Mutations in a minibinder against an Asgard SCP2 domain-containing protein

The target was an SCP2 domain-containing protein from the Asgard group.

Target sequence: MTHDLLELMRERLAIGLEREATIDAIEGWERTAQLTLKEGPVYHFIVKDNTITLHEGPLDDADMRIQSDEETIRKLFLEEMSATAALFKRKLKVKGSTSDLMKLRHIF

Starting binder sequence: DEELIEGLSEEELEILREILDSFWDHFMIAYAPEINADDGWDDDSEEAEAEDQAIEDKLYEKALKAVFKEFAEYANLLEIMLKKLA

Here is the predicted structure of the unmutated complex.
């Protein structure tokens, strides 16, 4: 059982990448997203080469920007809360192009 | 949550996933232009939040209506989708 958020996100991304729907959705997709947590940590995701990798630290000019908190992000990756519900409840803020935001659910 | 999906067949779980994906897509198609066009999306004032909430509620209902029409045959799964969005 993983208690660290970074390790949880990496573990759940690996599980998600085993899904055919996820691989199909990111095929040929090259994008970046910055995740900023209210608690302070900043991470970024790189979608490239039919995979998603997670890195510590900010990324200037990321294609998408995500703001949230640790509890919400943990629930999203554990599939305990949908990204849409989090957005509706003001627990998730996102910015990016329409097409990028439509694909963003594959990170969570 | 996993309790809400307990007892669903593999086919029903796949359909539920399609329902959730469809809802996200309908919502984001309408929402992303609103958030990208308004530099006040990070404005925390009471008035700005109330205006944002009203817009989001309308878009939420629009997306729900579209999903309910598209997946009308799956009433049980639609109920589960609504519970996951609560």
């Amino acid at each position: 059982m993983t208690h660290d958020l970074l390790e949880l996100m990496r573990e759940r991304l690996a599980i998600g990448l085993e899904r055919e729907a996820t691989i199909d959705a990111i095929e040929g997709w090259e994008r970046t997203a910055q995740l900023t947590l209210k608690e302070g940590p900043v991470y970024h995701f790189i979608v490239k080469d039919n995979t998603i990798t997670l890195h510590e630290g900010p990324l200037d000019d990321a294609d998408m920007r995500i703001q949230s908190d640790e509890e919400t992000i943990r629930k999203l990756f554990l599939e305990e809360m949908s990204a849409t519900a989090a957005l509706f409840k003001r627990k998730l803020k996102v910015k990016g192009s329409t097409s990028d935001l439509m694909k963003l659910r594959h990170i969570f | 949550d996993e309790e809400l999906i307990e007892g669903l067949s593999e086919e029903e779980l796949e359909i539920l996933r399609e329902i959730l994906d469809s809802f996200w897509d309908h919502f984001m198609i309408a929402y992303a232009p609103e958030i990208n066009a308004d530099d006040g999306w990070d404005d925390d004032s009471e008035e700005a939040e109330a205006e944002d909430q009203a817009i989001e509620d309308k878009l939420y209902e629009k997306a729900l209506k579209a999903v309910f029409k598209e997946f009308a045959e799956y009433a049980n799964l639609l109920e589960i989708m609504l519970k996951k969005l609560a």

Every structure and binding outcome described here was computed, and none was measured.

1. The first mutant carried Asp1Tyr, and its predicted affinity was about the same as that of the starting design. At the binder's amino terminus, Asp1 had only grazed the target's Glu79 and Glu80, and the tyrosine found no lasting partner. A salt bridge appeared elsewhere, between binder Asp52 and target Arg90, without evident benefit. The starting design remained the best design so far.

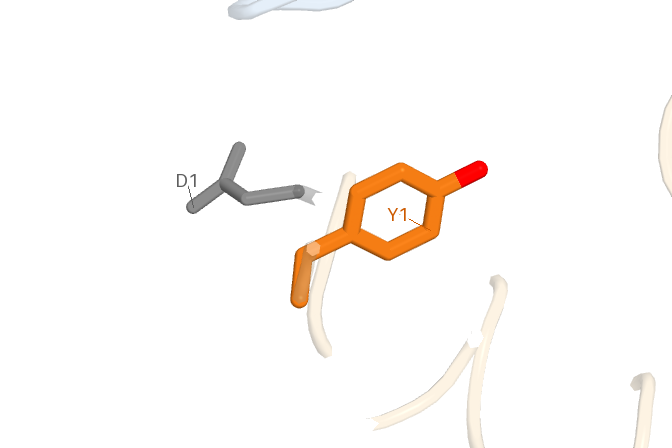
Asp1Tyr is shown with the old binder laid onto the new pose, the old side chain gray and the new one orange; target residues, blue in the close-ups, are too distant to be drawn here. Only one of the repeated predictions is pictured each time, with dashes for its possible hydrogen bonds; the text follows the consensus of the predictions, so the two can differ.

2. With Glu56Phe, in the binder's second helix, computed binding went up. The glutamate had formed a salt bridge with target Arg90, whereas the phenylalanine lay against that arginine and also reached Leu87 and Phe88. Binder Phe23 and Leu85 gained contact with target Phe88 too, and the backbone of binder Leu20 formed a hydrogen bond to target Thr84. Covering this nonpolar patch was probably worth more than the charge pair it replaced. The mutation was carried forward.

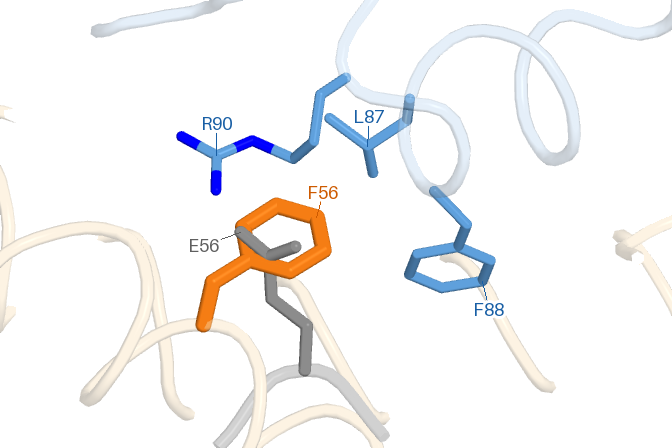
Glu56Phe is shown with target residues Leu87, Phe88 and Arg90.

3. Asp25Glu, in the first helix, lowered predicted affinity relative to the best design so far. Both acids touched target Met102, but only the aspartate made a salt bridge with Arg105. Among other shifts, binder Phe27 lost contact with target Leu87, and binder Gln53 lost its hydrogen bond to target Arg90. Since the charge was unchanged, the likely problem was geometry: one extra methylene can carry a carboxylate away from its partner. Asp25 stayed.

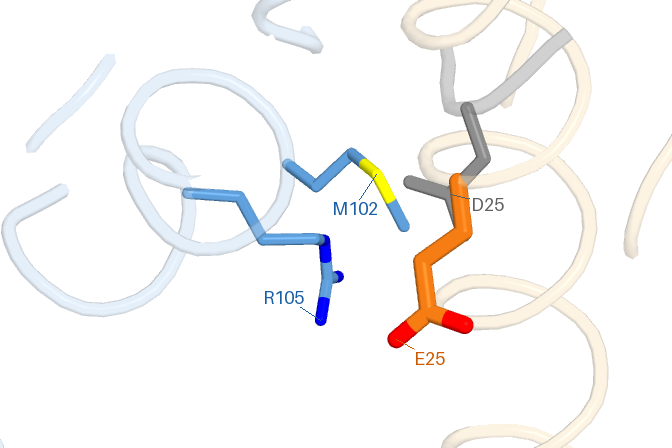
Asp25Glu is shown with target residues Met102 and Arg105.

4. The Ala32Thr mutant, altered further along the first helix, was predicted to bind more weakly. Alanine had rested against target Thr98. Threonine kept that contact, added a hydrogen bond to the same residue and reached Leu101. Elsewhere some contacts formed, while those of binder Leu20 with target Thr84, binder Trp24 with target Leu104 and binder Leu85 with target Ala85 disappeared. A branched side chain in this close-fitting spot may have nudged the whole helix, so that local gains came at a wider cost. Alanine was retained.

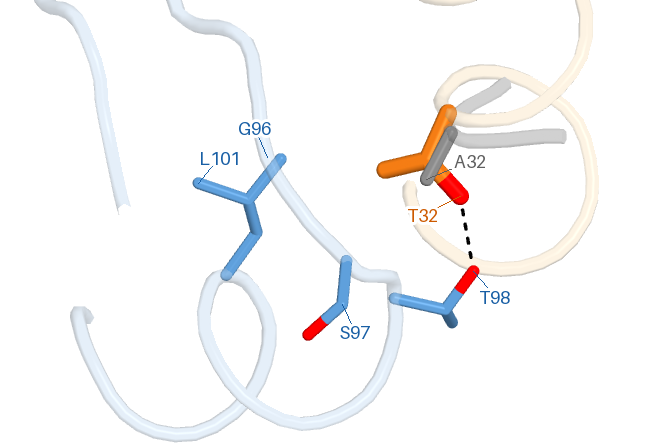
Ala32Thr is shown with target residues Gly96, Ser97, Thr98 and Leu101.

5. Predicted affinity increased with Phe23Leu, also in the first helix. In the best design so far, the phenylalanine had touched only target Phe88, while leucine lay against both Phe88 and Thr84. A salt bridge also formed between binder Glu49 and target Lys93. The smaller, more adaptable side chain apparently fitted this surface better than a rigid ring, while keeping it covered with nonpolar atoms. Phe23Leu joined Glu56Phe in the best design so far.

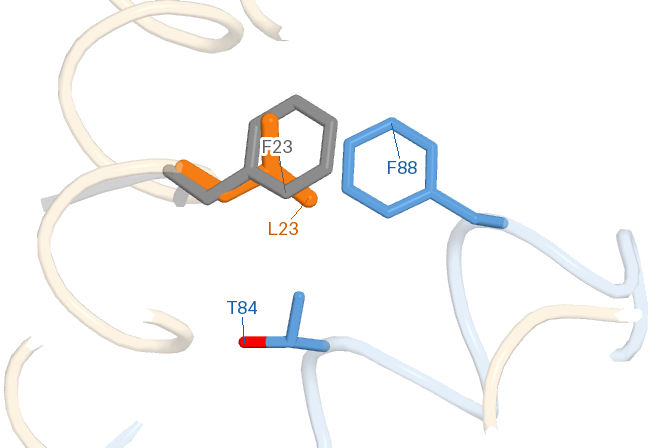
Phe23Leu is shown with target residues Thr84 and Phe88.

6. Phe56Tyr added a hydroxyl to the ring in the second helix, and predicted binding was weaker. The tyrosine still lay against target Arg90 and made a hydrogen bond to the backbone of Leu92, but it gave up phenylalanine's contacts with Leu87 and Phe88. Satisfying the hydroxyl may have drawn the ring off the nonpolar patch. That reading also fitted the original glutamate, which had engaged Arg90 without covering the patch. Phe56 was kept.

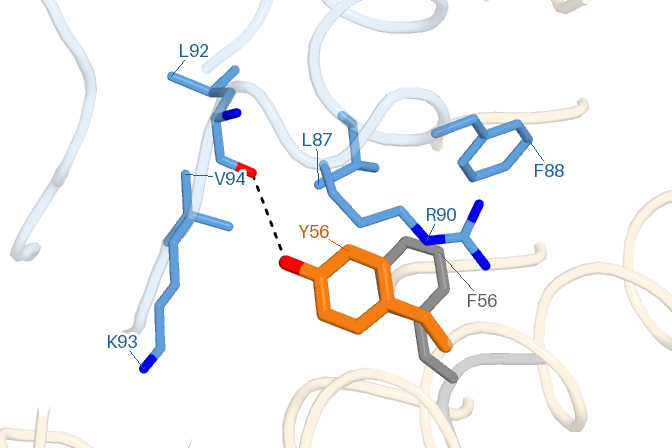
Phe56Tyr is shown with target residues including Leu87, Phe88, Arg90 and Leu92.

7. Computed binding went down with Phe27Asn, in the first helix. The phenylalanine had covered both Leu87 and Phe88 of the target, and the asparagine reached only Phe88. Binder Ile29 also lost its contact with target Met102. A short polar amide was probably a poor substitute here, because it buries less surface and finds no hydrogen-bond partner on hydrocarbon side chains. The mutation was dropped.

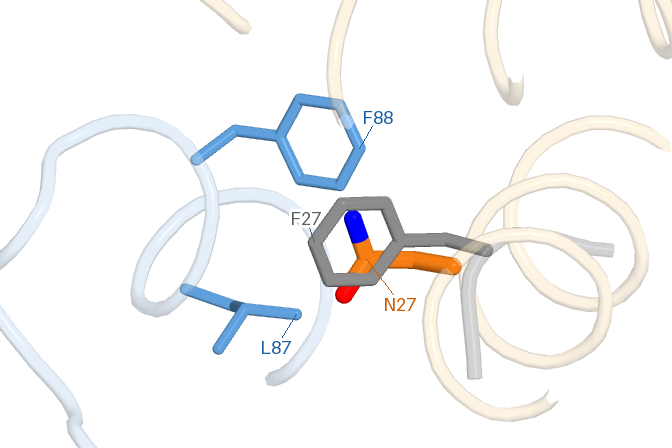
Phe27Asn is shown with target residues Leu87 and Phe88.

8. The Asp52Tyr mutant, changed in the second helix, was predicted to bind more tightly. Aspartate's salt bridge with target Arg90 gave way to tyrosine resting against Lys93, whose long aliphatic stem can support an aromatic ring. Meanwhile binder Tyr31 gained a hydrogen bond to the backbone of target Val94 and contacts with Val94 and Leu101, although binder Leu23 lost touch with target Thr84 and binder Trp41 lost a backbone hydrogen bond to target Lys93. The benefit could have come from the new ring, from the settling of Tyr31, or from both. Asp52Tyr was carried forward.

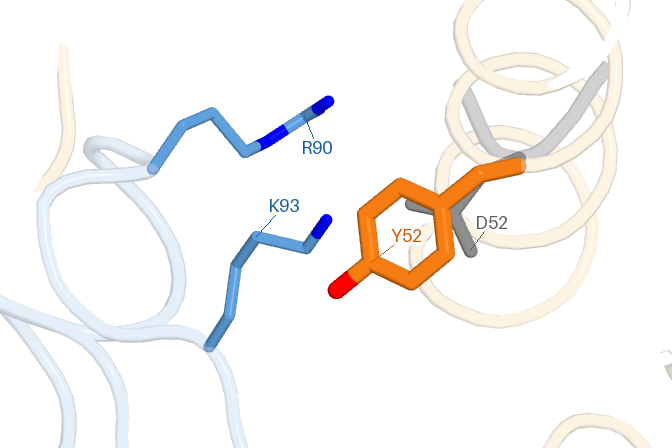
Asp52Tyr is shown with target residues Arg90 and Lys93.

9. Glu49Gln, in the second helix, left predicted affinity essentially unchanged. The neutral amide lost glutamate's salt bridge with target Lys93 and made no stable contact of its own, while binder Trp41 gained hydrogen bonds with target Lys93 and Val94. Either the salt bridge contributed little, as is common for charge pairs near solvent, or the new bonds made up for it. The best design so far kept Glu49.

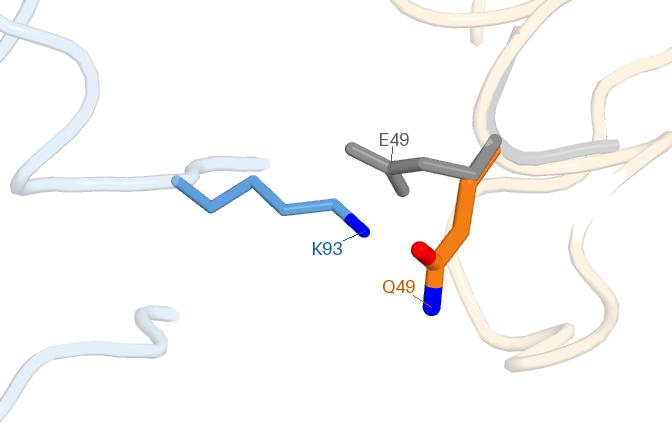
Glu49Gln is shown with target residue Lys93.

10. With Leu85Lys, at the end of the third helix, predicted affinity was lower. Leucine had nestled against target Ala85 and Phe88, whereas lysine merely brushed Lys89. The loss of nonpolar contact was the likely cause, and placing one positive charge near another may have added to it. Even this nearly terminal position thus seemed to matter, and Leu85 stayed.

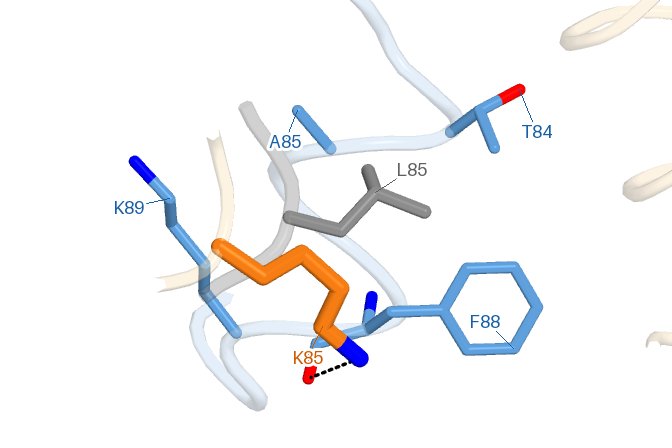
Leu85Lys is shown with target residues Thr84, Ala85, Phe88 and Lys89.

11. Tyr31Met, in the first helix, made predicted binding weaker. Tyrosine had done two jobs, lying against target Val94 and Leu101 and forming a hydrogen bond to the backbone of Val94. Methionine made only glancing contact with those residues and had no hydroxyl to offer. Binder Met28 also lost contact with target Leu87, and a new salt bridge between binder Asp42 and target Arg65 did not make up the difference. Nonpolar character alone appeared insufficient, and Tyr31 was retained.

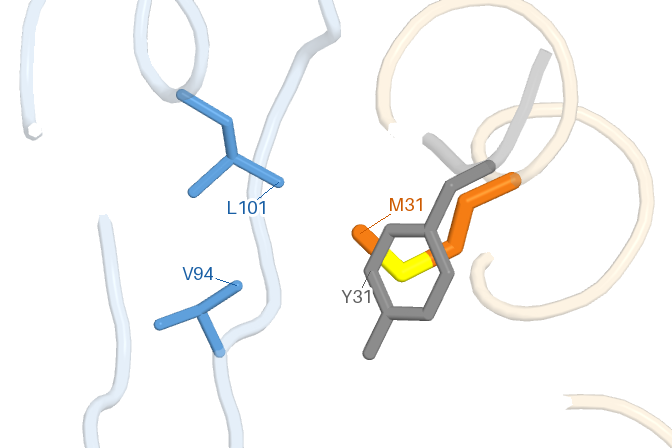
Tyr31Met is shown with target residues Val94 and Leu101.

12. Computed binding held about level with Ala32Ser. Serine preserved alanine's contact with target Thr98 and added hydrogen bonds to that residue and to the backbone at Gly96 and Thr98. Such bonds may only repay the cost of taking a hydroxyl out of water. Together with the threonine mutant, this suggested that the position accepted a small side chain, polar or not, more readily than a branched one. The mutation was not carried forward.

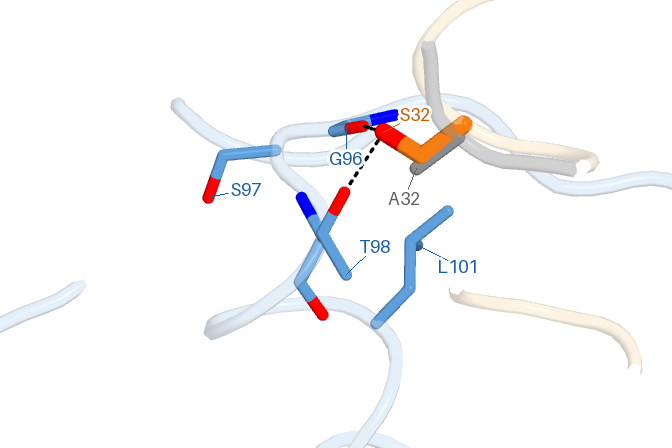
Ala32Ser is shown with target residues Gly96, Ser97, Thr98 and Leu101.

13. Predicted affinity decreased sharply with Tyr31Val. Valine made no lasting contact with the target, so both the backbone hydrogen bond and the packing against Val94 and Leu101 were gone. New contacts by binder Leu23, Trp24 and Ile29 did not compensate. The order at this position suggested that reach mattered: tyrosine spanned the gap, methionine just managed to touch, and valine fell short. Valine's poor fit to helical backbones may also have contributed. Tyr31 again stayed.

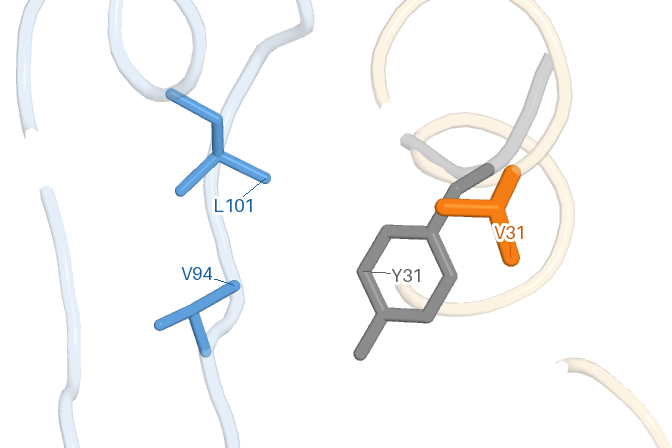
Tyr31Val is shown with target residues Val94 and Leu101.

14. The Asp21Gln mutant, altered in the first helix, was predicted to bind about as tightly as the best design so far. Glutamine still lay against target Arg105 but lost aspartate's salt bridge to it, and the backbone of binder Lys84 gained a hydrogen bond to target Lys89. Binder Asp25 also paired with Arg105, which may have made a second acid dispensable. Asp21 was left in place.

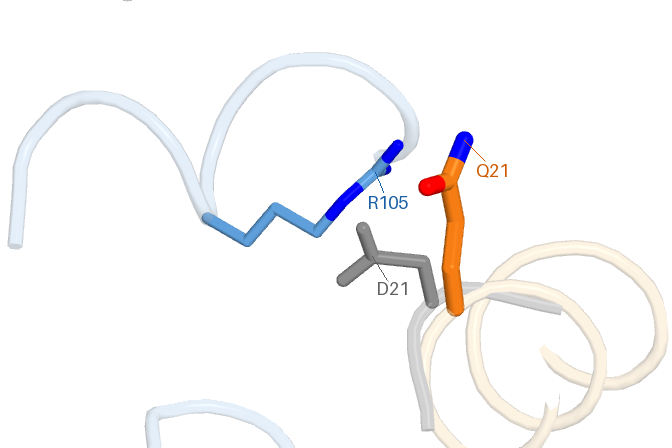
Asp21Gln is shown with target residue Arg105.

15. Ile29Arg, in the first helix, made no appreciable difference to computed binding. In this comparison isoleucine only skimmed target Thr98 and Met102, while arginine lay against Met102. Tolerance of so different a side chain suggested a position at the rim of the interface, where a charged tip could remain in water. The best design so far was unchanged.

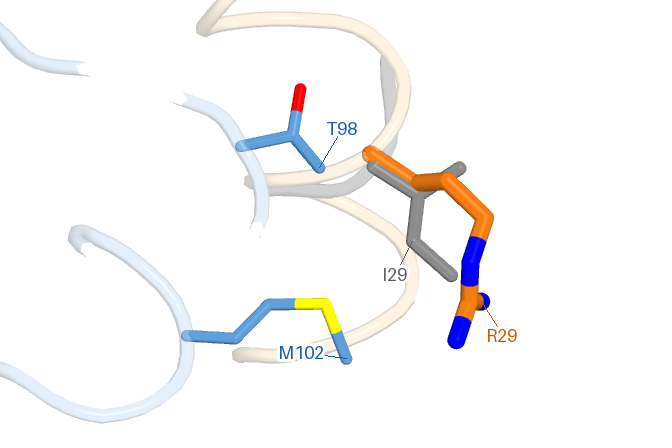
Ile29Arg is shown with target residues Thr98 and Met102.

16. With Asp38Trp, in the loop between the first two helices, predicted affinity was higher. Neither the aspartate nor the tryptophan made a stable contact with the target, so direct contacts did not explain the result. Nearby, binder Asn36 gained contact with target Lys95, and the backbone of binder Trp41 formed a hydrogen bond to target Gln67. The mutation may have shifted the loop, although that remained conjecture. Asp38Trp was carried forward.

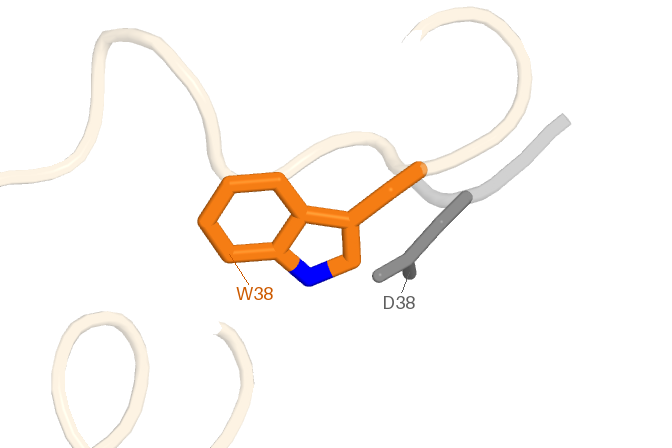
Asp38Trp is shown, with no target residue near enough to be drawn.

17. Predicted binding stayed much the same with Ile29Thr. Isoleucine now rested against target Met102, and the smaller, more polar threonine only grazed Met102 and Thr98. As with arginine, the result implied that little depended on this side chain. Ile29 was kept.

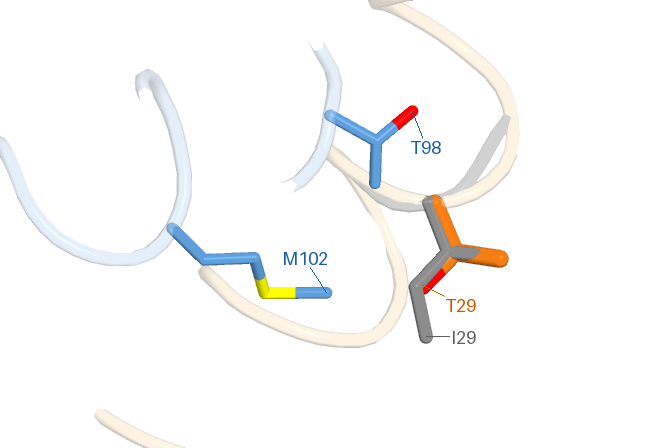
Ile29Thr is shown with target residues Thr98 and Met102.

The best design overall was mutant 16, which combined Phe23Leu, Asp38Trp, Asp52Tyr and Glu56Phe. Its predicted binding was far stronger than that of the starting design, and its interface was modelled with confidence.

Final binder sequence: DEELIEGLSEEELEILREILDSLWDHFMIAYAPEINAWDGWDDDSEEAEAEYQAIFDKLYEKALKAVFKEFAEYANLLEIMLKKLA

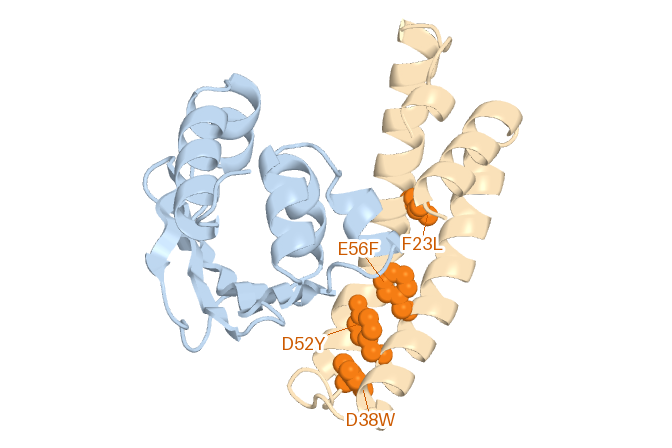
The whole final complex is shown with the target pale blue, the binder pale orange and the side chains that differ from the start as orange spheres.

The predictions favored a binder that covered the target's Leu87 and Phe88 patch with nonpolar side chains: phenylalanine at binder positions 27 and 56, and leucine at 23 and 85. They also favored tyrosine at 31, long enough to reach target Val94 and Leu101 and able to bond to the backbone of that valine. Aspartate was preferred to glutamate at 25, opposite target Arg105, and a small alanine or serine suited 32, opposite target Thr98. Tyrosine at 52, against target Lys93, and tryptophan at 38 both raised predicted affinity, the latter for unclear reasons. Binder Trp24, Met28 and Trp41 made broad contacts in the final model, but they were never mutated, so their importance was untested.

The predictions disfavored polar or charged replacements on the nonpolar patch, even a single hydroxyl on Phe56, as well as methionine or especially valine at 31 and a branched threonine at 32. Binder positions 1, 21, 29 and 49 tolerated the substitutions tried. An added hydrogen bond or salt bridge was no guarantee of higher predicted affinity, and polar contacts seemed to help most where they left the surrounding nonpolar packing intact.